# A minibinder and its variants against a YbjN domain protein

Our target is a YbjN domain-containing protein from Actinomycetes, possibly a single domain of it: MASWGDLAAYVNDTYDVISVQEDEIRILFNFEQFDEDDERTQVIILVREVLDNMHEWVQIASPIGLAANVDLRALLEEVGNSTIACGAAIMGEHVVLRHSLPLVDLDIHEFTDPLALLAGSADRLEETFFGGDAY

We start from this 86-residue minibinder: QLKKDMKLFQIQAKNVGKMTLPELERFLKDLEEHRKAATEDFKKKLAEAGGEDKEKVIKDYRDLMKGNEEVYQKVWDMQQKKKAEQ

In silico complex, binder last:
């Protein structure tokens, strides 16, 4: 994988795409792939980013709830102790898990593994701190 | 849920070398909780199962426990290594 176009093609072939924009793809990540009895899903936003006007990156992001509705310190402590593939940020009114990867020479599992871990973390944190699948 | 979590643990375990001691400690705790939940689920399903379904219940439990133990050992070994470096 070497470009946003390559990633977009893979994502369209592999995942349930909700929307496509010039620099953004939204997918519905389905946990049924890991457990056929699990009907849970998570909204993931893939954002194209260009570093130094030359280097394409993908940001994998998932909103998990309203920042005003959570003990942010408790959430950040949980993220810091239990997630390896992502961090948390406030973006607008929402807490968002996100992780960015360079696209140059990216092997497919270097994308799909962090995506799965971020989706799993987002689902768990949403349940723990916000009471369910809002996203 | 148990199978989903086991798959995610296996993916996460690829990165044990990059984990801090608090992260490793939490991972071991999560694996212990997963083992406990798997045993409780096994007891429930075994009591409800008949005939051929019992063999699937036993196999699923055996697979979960094997996967859990393999990841647990890998995480524990890394925790000990990092404690020795402290």
């Amino acid at each position: 994988m070497a470009s946003w176009g390559d990633l977009a093609a893979y994502v369209n072939d592999t995942y349930d795409v909700i929307s496509v924009q010039e620099d953004e793809i939204r997918i519905l990540f389905n946990f049924e792939q890991f457990d056929e009895d699990d009907e849970r899903t998570q909204v993931i936003i893939l954002v194209r980013e260009v570093l130094d006007n030359m280097h394409e990156w993908v940001q994998i992001a998932s909103p998990i709830g309203l920042a005003a509705n959570v003990d942010l310190r408790a959430l950040l402590e949980e993220v810091g102790n239990s997630t390896i593939a992502c961090g948390a940020a406030i973006m607008g009114e929402h807490v968002v898990l996100r992780h960015s990867l360079p696209l140059v020479d990216l092997d497919i599992h270097e994308f799909t593994d962090p995506l799965a871990l971020l989706a799993g973390s987002a689902d768990r944190l949403e349940e723990t701190f916000f009471g369910g699948d809002a996203y | 849920q148990l199978k989903k979590d086991m798959k995610l643990f296996q993916i996460q375990a690829k990165n044990v070398g990059k984990m801090t001691l608090p992260e490793l400690e939490r991972f071991l705790k999560d694996l212990e909780e997963h083992r406990k939940a798997a045993t409780e689920d096994f007891k429930k399903k075994l009591a409800e199962a008949g005939g051929e379904d019992k063999e699937k219940v036993i196999k699923d439990y055996r697979d979960l426990m094997k996967g859990n133990e393999e990841v647990y050992q890998k995480v524990w070994d890394m925790q000990q290594k990092k404690k020795a470096e402290q």

Let's look at the site. The binder's first helix lies against the target's Phe31, Phe34, Ala116 and Leu117, with the acidic Asp35, Asp38, Asp113 and Asp123 nearby. Its second helix and the preceding loop meet the target between Glu78 and Ile84. Every structure and binding change you will see is computed, not measured. We compare each mutant with the current lead, and only improvements carry forward.

## Contacts from the first two helices

We begin with Glu23Gln in helix 2, where the glutamate rests against the target's Asn81. This edit is expected to enhance affinity greatly, and the mutant becomes the current lead. Glutamine keeps that contact and hydrogen-bonds to the target backbone at Gly80 and Thr83, while the binder's Gln12 settles against target Ile84. The likely reason is that an amide can donate hydrogen bonds to backbone carbonyls, which a charged carboxylate cannot.

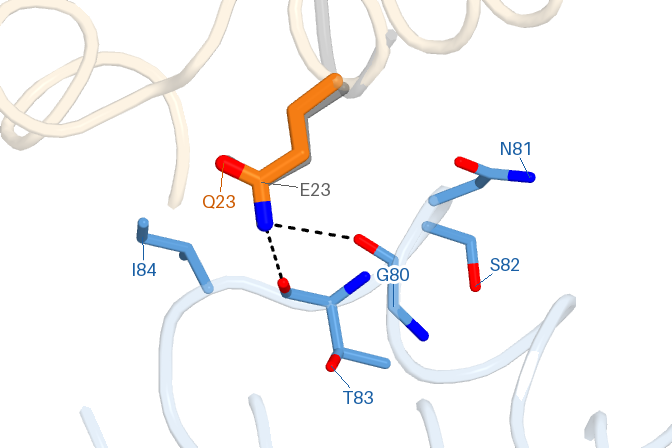
Glu23Gln, with the old side chain in gray, the new one in orange and target residues Gly80 to Ile84 in blue. These views use one predicted model apiece and draw its polar contacts as dashes; only those that persist from model to model count as bonds in the text.

Next comes Lys4Arg in helix 1. The lysine touches the target's Phe31 and Phe34 and forms salt bridges with Asp38 and Asp123, close to the like-charged Arg40. The mutant is expected to be a stronger binder, so the current lead now carries both edits. Arginine has the same partners; perhaps its broad, flat guanidinium group engages them better.

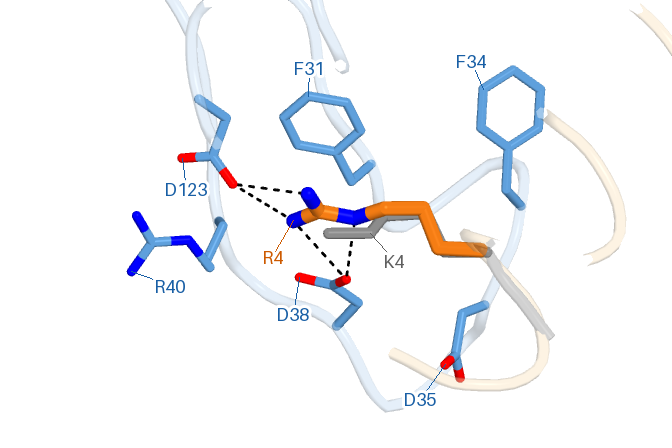
Lys4Arg among target Phe31, Phe34, Asp38, Arg40 and Asp123.

## Helix 3 and the middle of helix 1

Lys56Tyr changes a helix 3 residue that only grazes the target's Glu36. Predicted affinity stays about the same. Tyrosine finds no lasting partner, and there was probably little to lose.

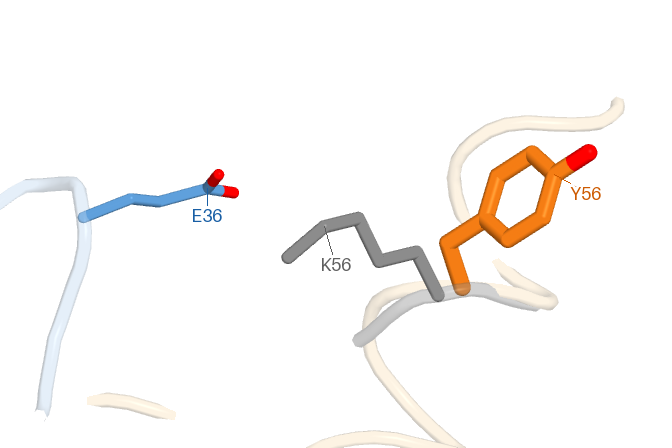
Lys56Tyr with target Glu36.

With Gln12Lys, we replace the helix 1 glutamine lying against the target's Ile84. We expect comparable binding. Lysine hydrogen-bonds to the backbone of target Ser82 instead, apparently an even trade.

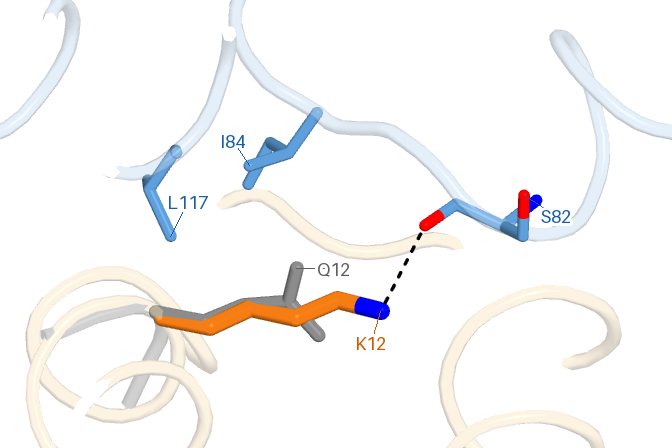
Gln12Lys near target Ser82, Ile84 and Leu117.

## Around the binder's N-terminus

Now consider Arg4His, where the arginine spans the target's two phenylalanines, Asp38 and Asp123. This mutant is expected to be a much weaker binder. Histidine still touches both rings and hydrogen-bonds to target Asp38 and Arg40, and the binder's Gln1 also bonds to that arginine. But the salt bridges are gone, and a shorter, mostly neutral side chain seems a poor substitute.

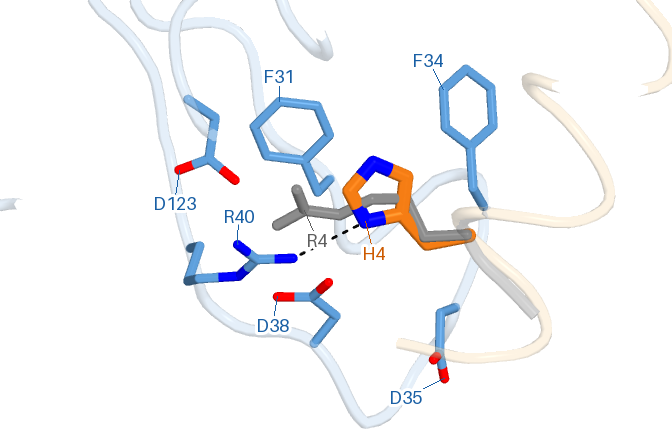
Arg4His among target Phe31, Phe34, Asp38, Arg40 and Asp123.

Gln1Lys alters the binder's tip, which makes a backbone hydrogen bond with the target's Asp35. Affinity is expected to hold steady. That bond survives, and lysine pairs with target Glu127 while approaching Arg40, so attraction and repulsion may cancel.

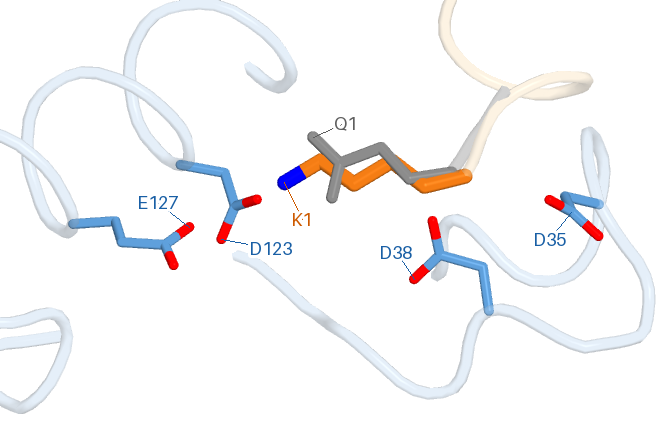
Gln1Lys with target Asp35, Asp38, Asp123 and Glu127.

What about Arg4Tyr, which puts a phenol ring where arginine meets the target's phenylalanines and aspartates? It is expected to reduce affinity sharply. The binder can no longer be placed reliably, so we have no contacts to interpret. Lost charge and a bulky, rigid ring are plausible causes.

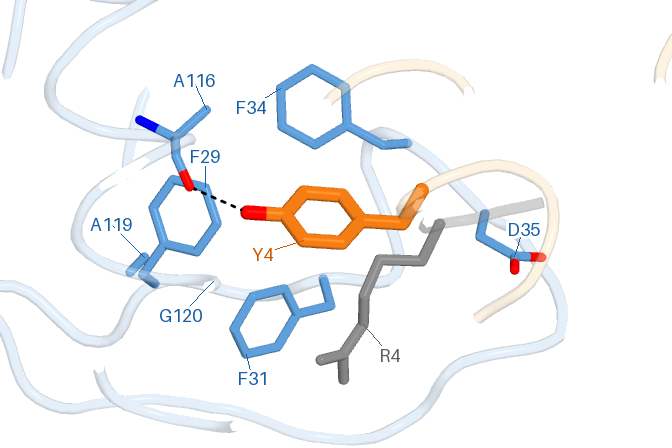
Arg4Tyr with target residues including Phe29, Phe31, Phe34 and Ala116.

## Toward the target's Glu78, Ile84 and Glu36

Arg26Gln takes us to helix 2. Here the arginine forms a salt bridge with the target's Glu78 and leans on Ser82, near the like-charged Arg124. The mutant is expected to be a weaker binder. Glutamine merely brushes target Asn81 and Ser82, suggesting that arginine's contacts outweigh any repulsion.

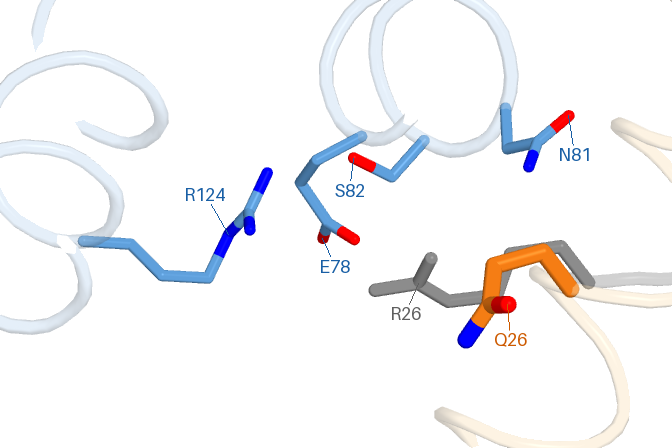
Arg26Gln facing target Glu78, Asn81, Ser82 and Arg124.

Gln12Ala shortens the side chain that meets the target's Ile84. Predicted affinity is essentially unchanged. Alanine hardly reaches target Ile84 or Leu117, so the glutamine's packing probably contributes little.

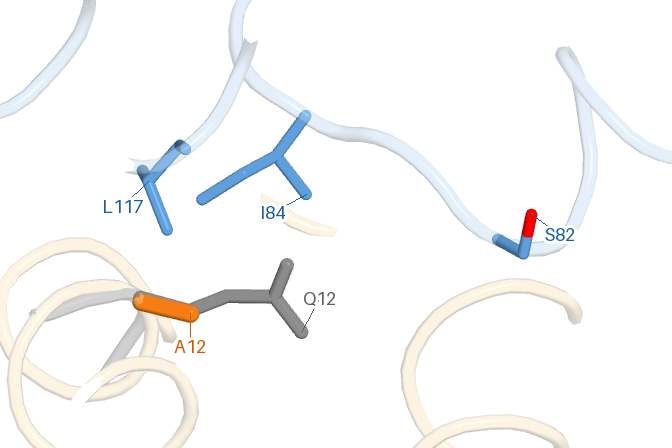
Gln12Ala near target Ser82, Ile84 and Leu117.

Lys56Arg returns us to the lysine that skims the target's Glu36. This mutant is expected to bind about as well as the current lead. Arginine does form a salt bridge with that glutamate, but ion pairs at an interface's edge often gain little over contact with water, and that may apply here.

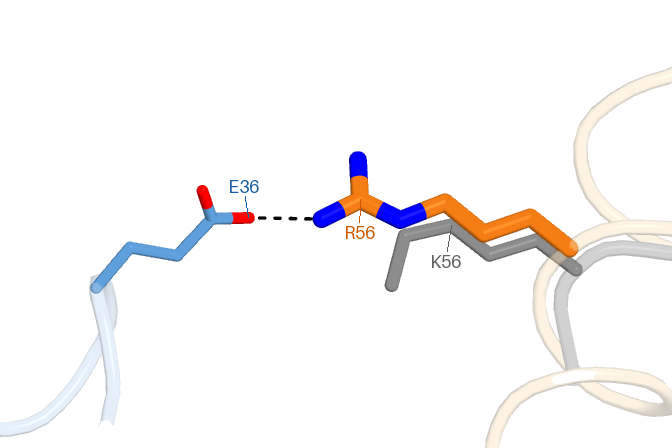
Lys56Arg with target Glu36.

## Along helix 1

Arg4Leu puts a hydrocarbon in place of the arginine that touches the target's rings and pairs with its aspartates. The edit is expected to reduce affinity. Leucine holds on to target Phe31 and Phe34 but cannot form salt bridges, the likely cost. Elsewhere, binder Gln1 bonds to target Arg40 and binder Arg26 meets target Asn81, without making up the difference.

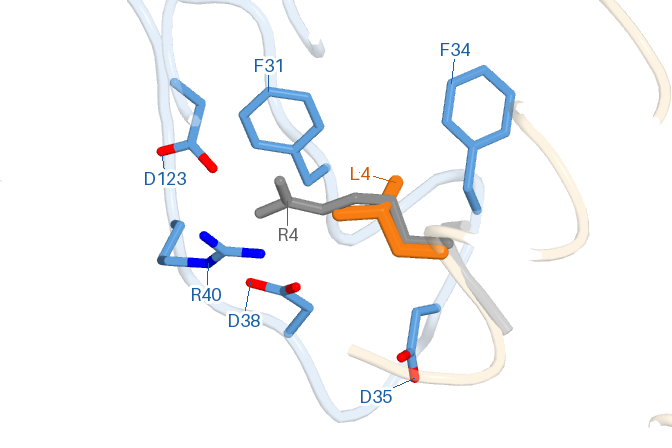
Arg4Leu among target Phe31, Phe34, Asp38 and Asp123.

One turn along, Leu8Ala trims a leucine that sits against the target's Ala116. We expect a far weaker binder. No dependable bound arrangement emerges; one possibility is that alanine leaves a gap in the hydrophobic packing.

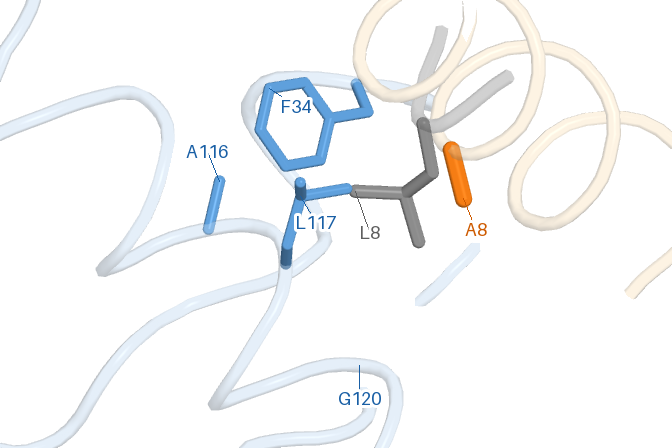
Leu8Ala with target Phe34, Ala116, Leu117 and Gly120.

Arg4Ile brings a side chain branched near the backbone to arginine's aromatic and acidic partners. This mutant is expected to bind more weakly. Isoleucine touches target Phe31, Phe34, Asp35 and Asp38, while binder Gln1 trades its backbone bond with target Asp35 for a hydrogen bond to Arg40. Again, packing seems unable to replace charge pairing.

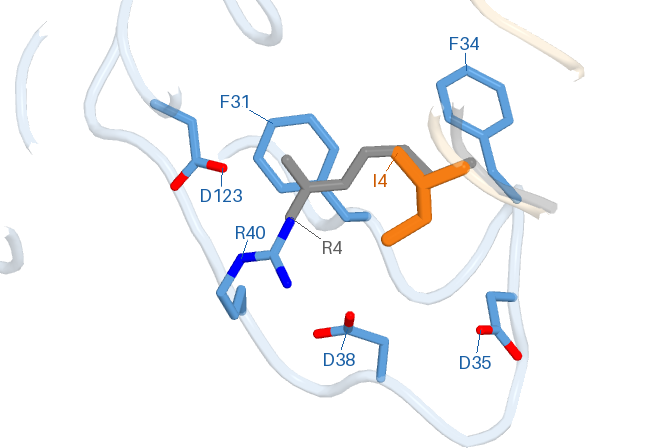
Arg4Ile among target Phe31, Phe34, Asp35, Asp38 and Asp123.

Now take Lys7Phe, at a lysine lying against the target's Phe34. It is expected to reduce affinity greatly. The new ring touches that same phenylalanine, but the binder's Arg4 loses contact with it, so the ring may be crowding its neighbor. A new contact between binder Arg26 and target Asn81 does not compensate.

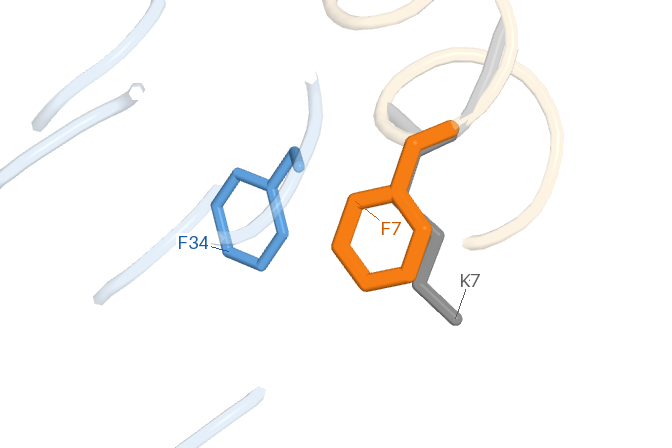
Lys7Phe beside target Phe34.

Gly17Lys adds a side chain late in helix 1, where glycine has no persistent contact with the target. Affinity is expected to stay much the same. Lysine finds no partner either, presumably because it lies outside the interface.

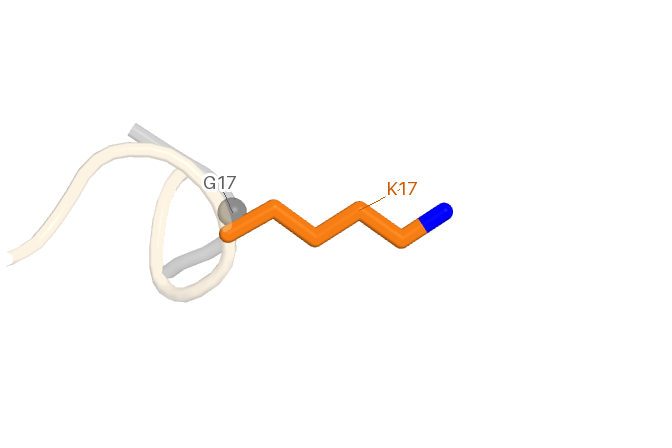
Gly17Lys, with no target residue near enough to draw.

Leu8Met swaps the leucine on the target's Ala116 for a longer, more flexible chain. The mutant is expected to be a weaker binder. Methionine reaches target Phe31, Phe34, Ala116 and Leu117, so contacts alone don't explain the loss. Leucine's compact shape may simply fit better.

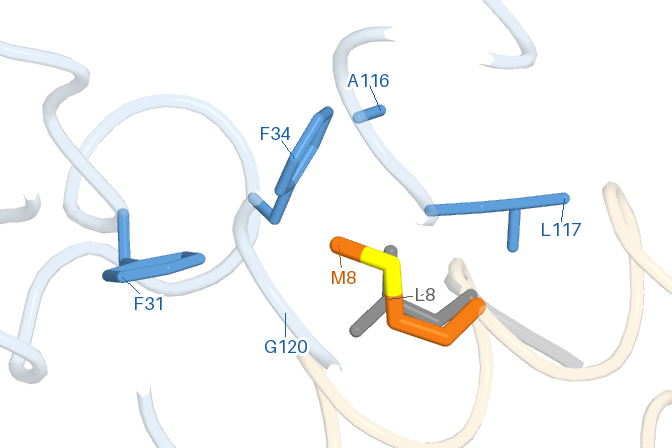
Leu8Met among target Phe31, Phe34, Ala116 and Leu117.

## Near the target's Arg124

Arg26Glu reverses the charge of the residue that pairs with the target's Glu78, touches Ser82 and sits near Arg124. This edit is expected to reduce affinity. Glutamate rests on target Asn81 but now faces Glu78 with a like charge. As with glutamine, the missing salt bridge is a likely cause.

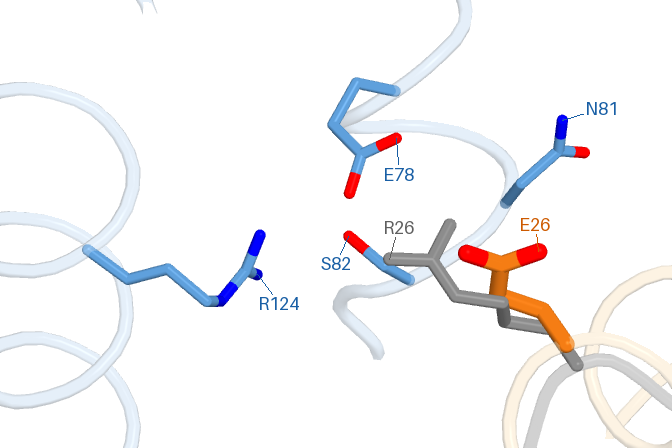
Arg26Glu facing target Glu78, Asn81, Ser82 and Arg124.

Leu8Tyr places a large ring with a polar tip where leucine meets the target's Ala116. Predicted affinity falls steeply. Tyrosine leaves that alanine for target Leu117, Gly120 and Arg124, and hydrogen-bonds to Ser121 and Arg124. The binder's Arg26 also ends up clear of that arginine. These look like gains, so we can only infer that the ring fits leucine's space poorly.

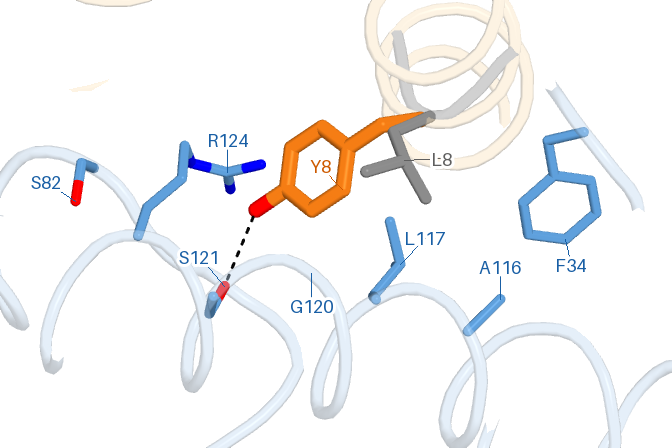
Leu8Tyr with target Ala116, Leu117, Gly120, Ser121 and Arg124.

## The target's acidic loop

Gln1Ser puts a small hydroxyl-bearing residue at the tip, where glutamine makes its backbone hydrogen bond with the target's Asp35. The edit is expected to enhance affinity, and it joins the current lead. Serine hydrogen-bonds to Asp35 and nestles against both it and target Asp38. Its size probably lets it sit closer to this loop.

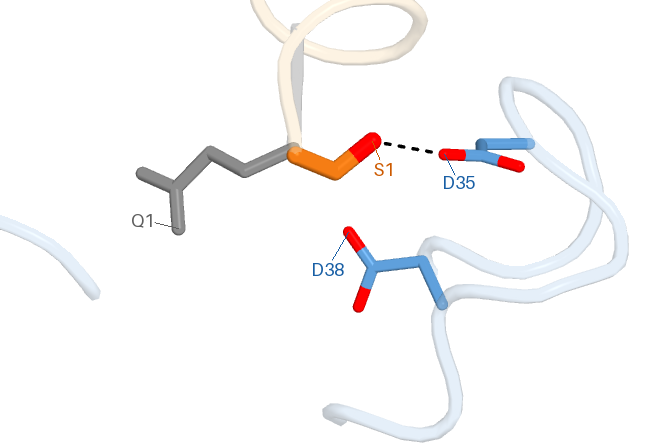
Gln1Ser beside target Asp35 and Asp38.

## The whole interface

The best design in the series is Gln1Ser/Lys4Arg/Glu23Gln, expected to be a much stronger binder than our starting point: SLKRDMKLFQIQAKNVGKMTLPQLERFLKDLEEHRKAATEDFKKKLAEAGGEDKEKVIKDYRDLMKGNEEVYQKVWDMQQKKKAEQ

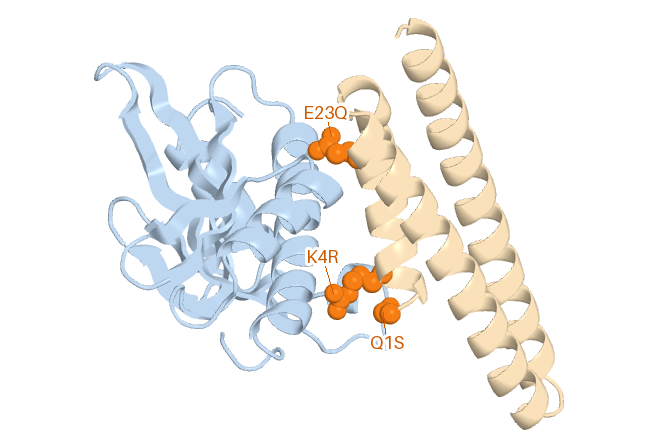
The final complex, with the target in pale blue, the binder in pale orange and side chains that differ from the start as orange spheres.

So what does this target want? On the binder's first helix, the predictions favor arginine at position 4, long enough to lie on the target's phenylalanines and pair with its aspartates. They favor leucine at 8 for hydrophobic fit, and lysine over phenylalanine at 7. On helix 2, they favor glutamine at 23 to bond with the target backbone, and arginine at 26 opposite target Glu78. At the tip, they prefer a small, polar serine.

The binder's Lys3, Ile11, Lys14, Asn15 and Met19 also touch the target, but no mutant tests them. The edits tried at 12, 17 and 56 make little predicted difference. What the predictions discourage is removing the positive charge at 4 or 26, leaving an acid at 23, shrinking or lengthening Leu8, and putting a ring at 4, 7 or 8.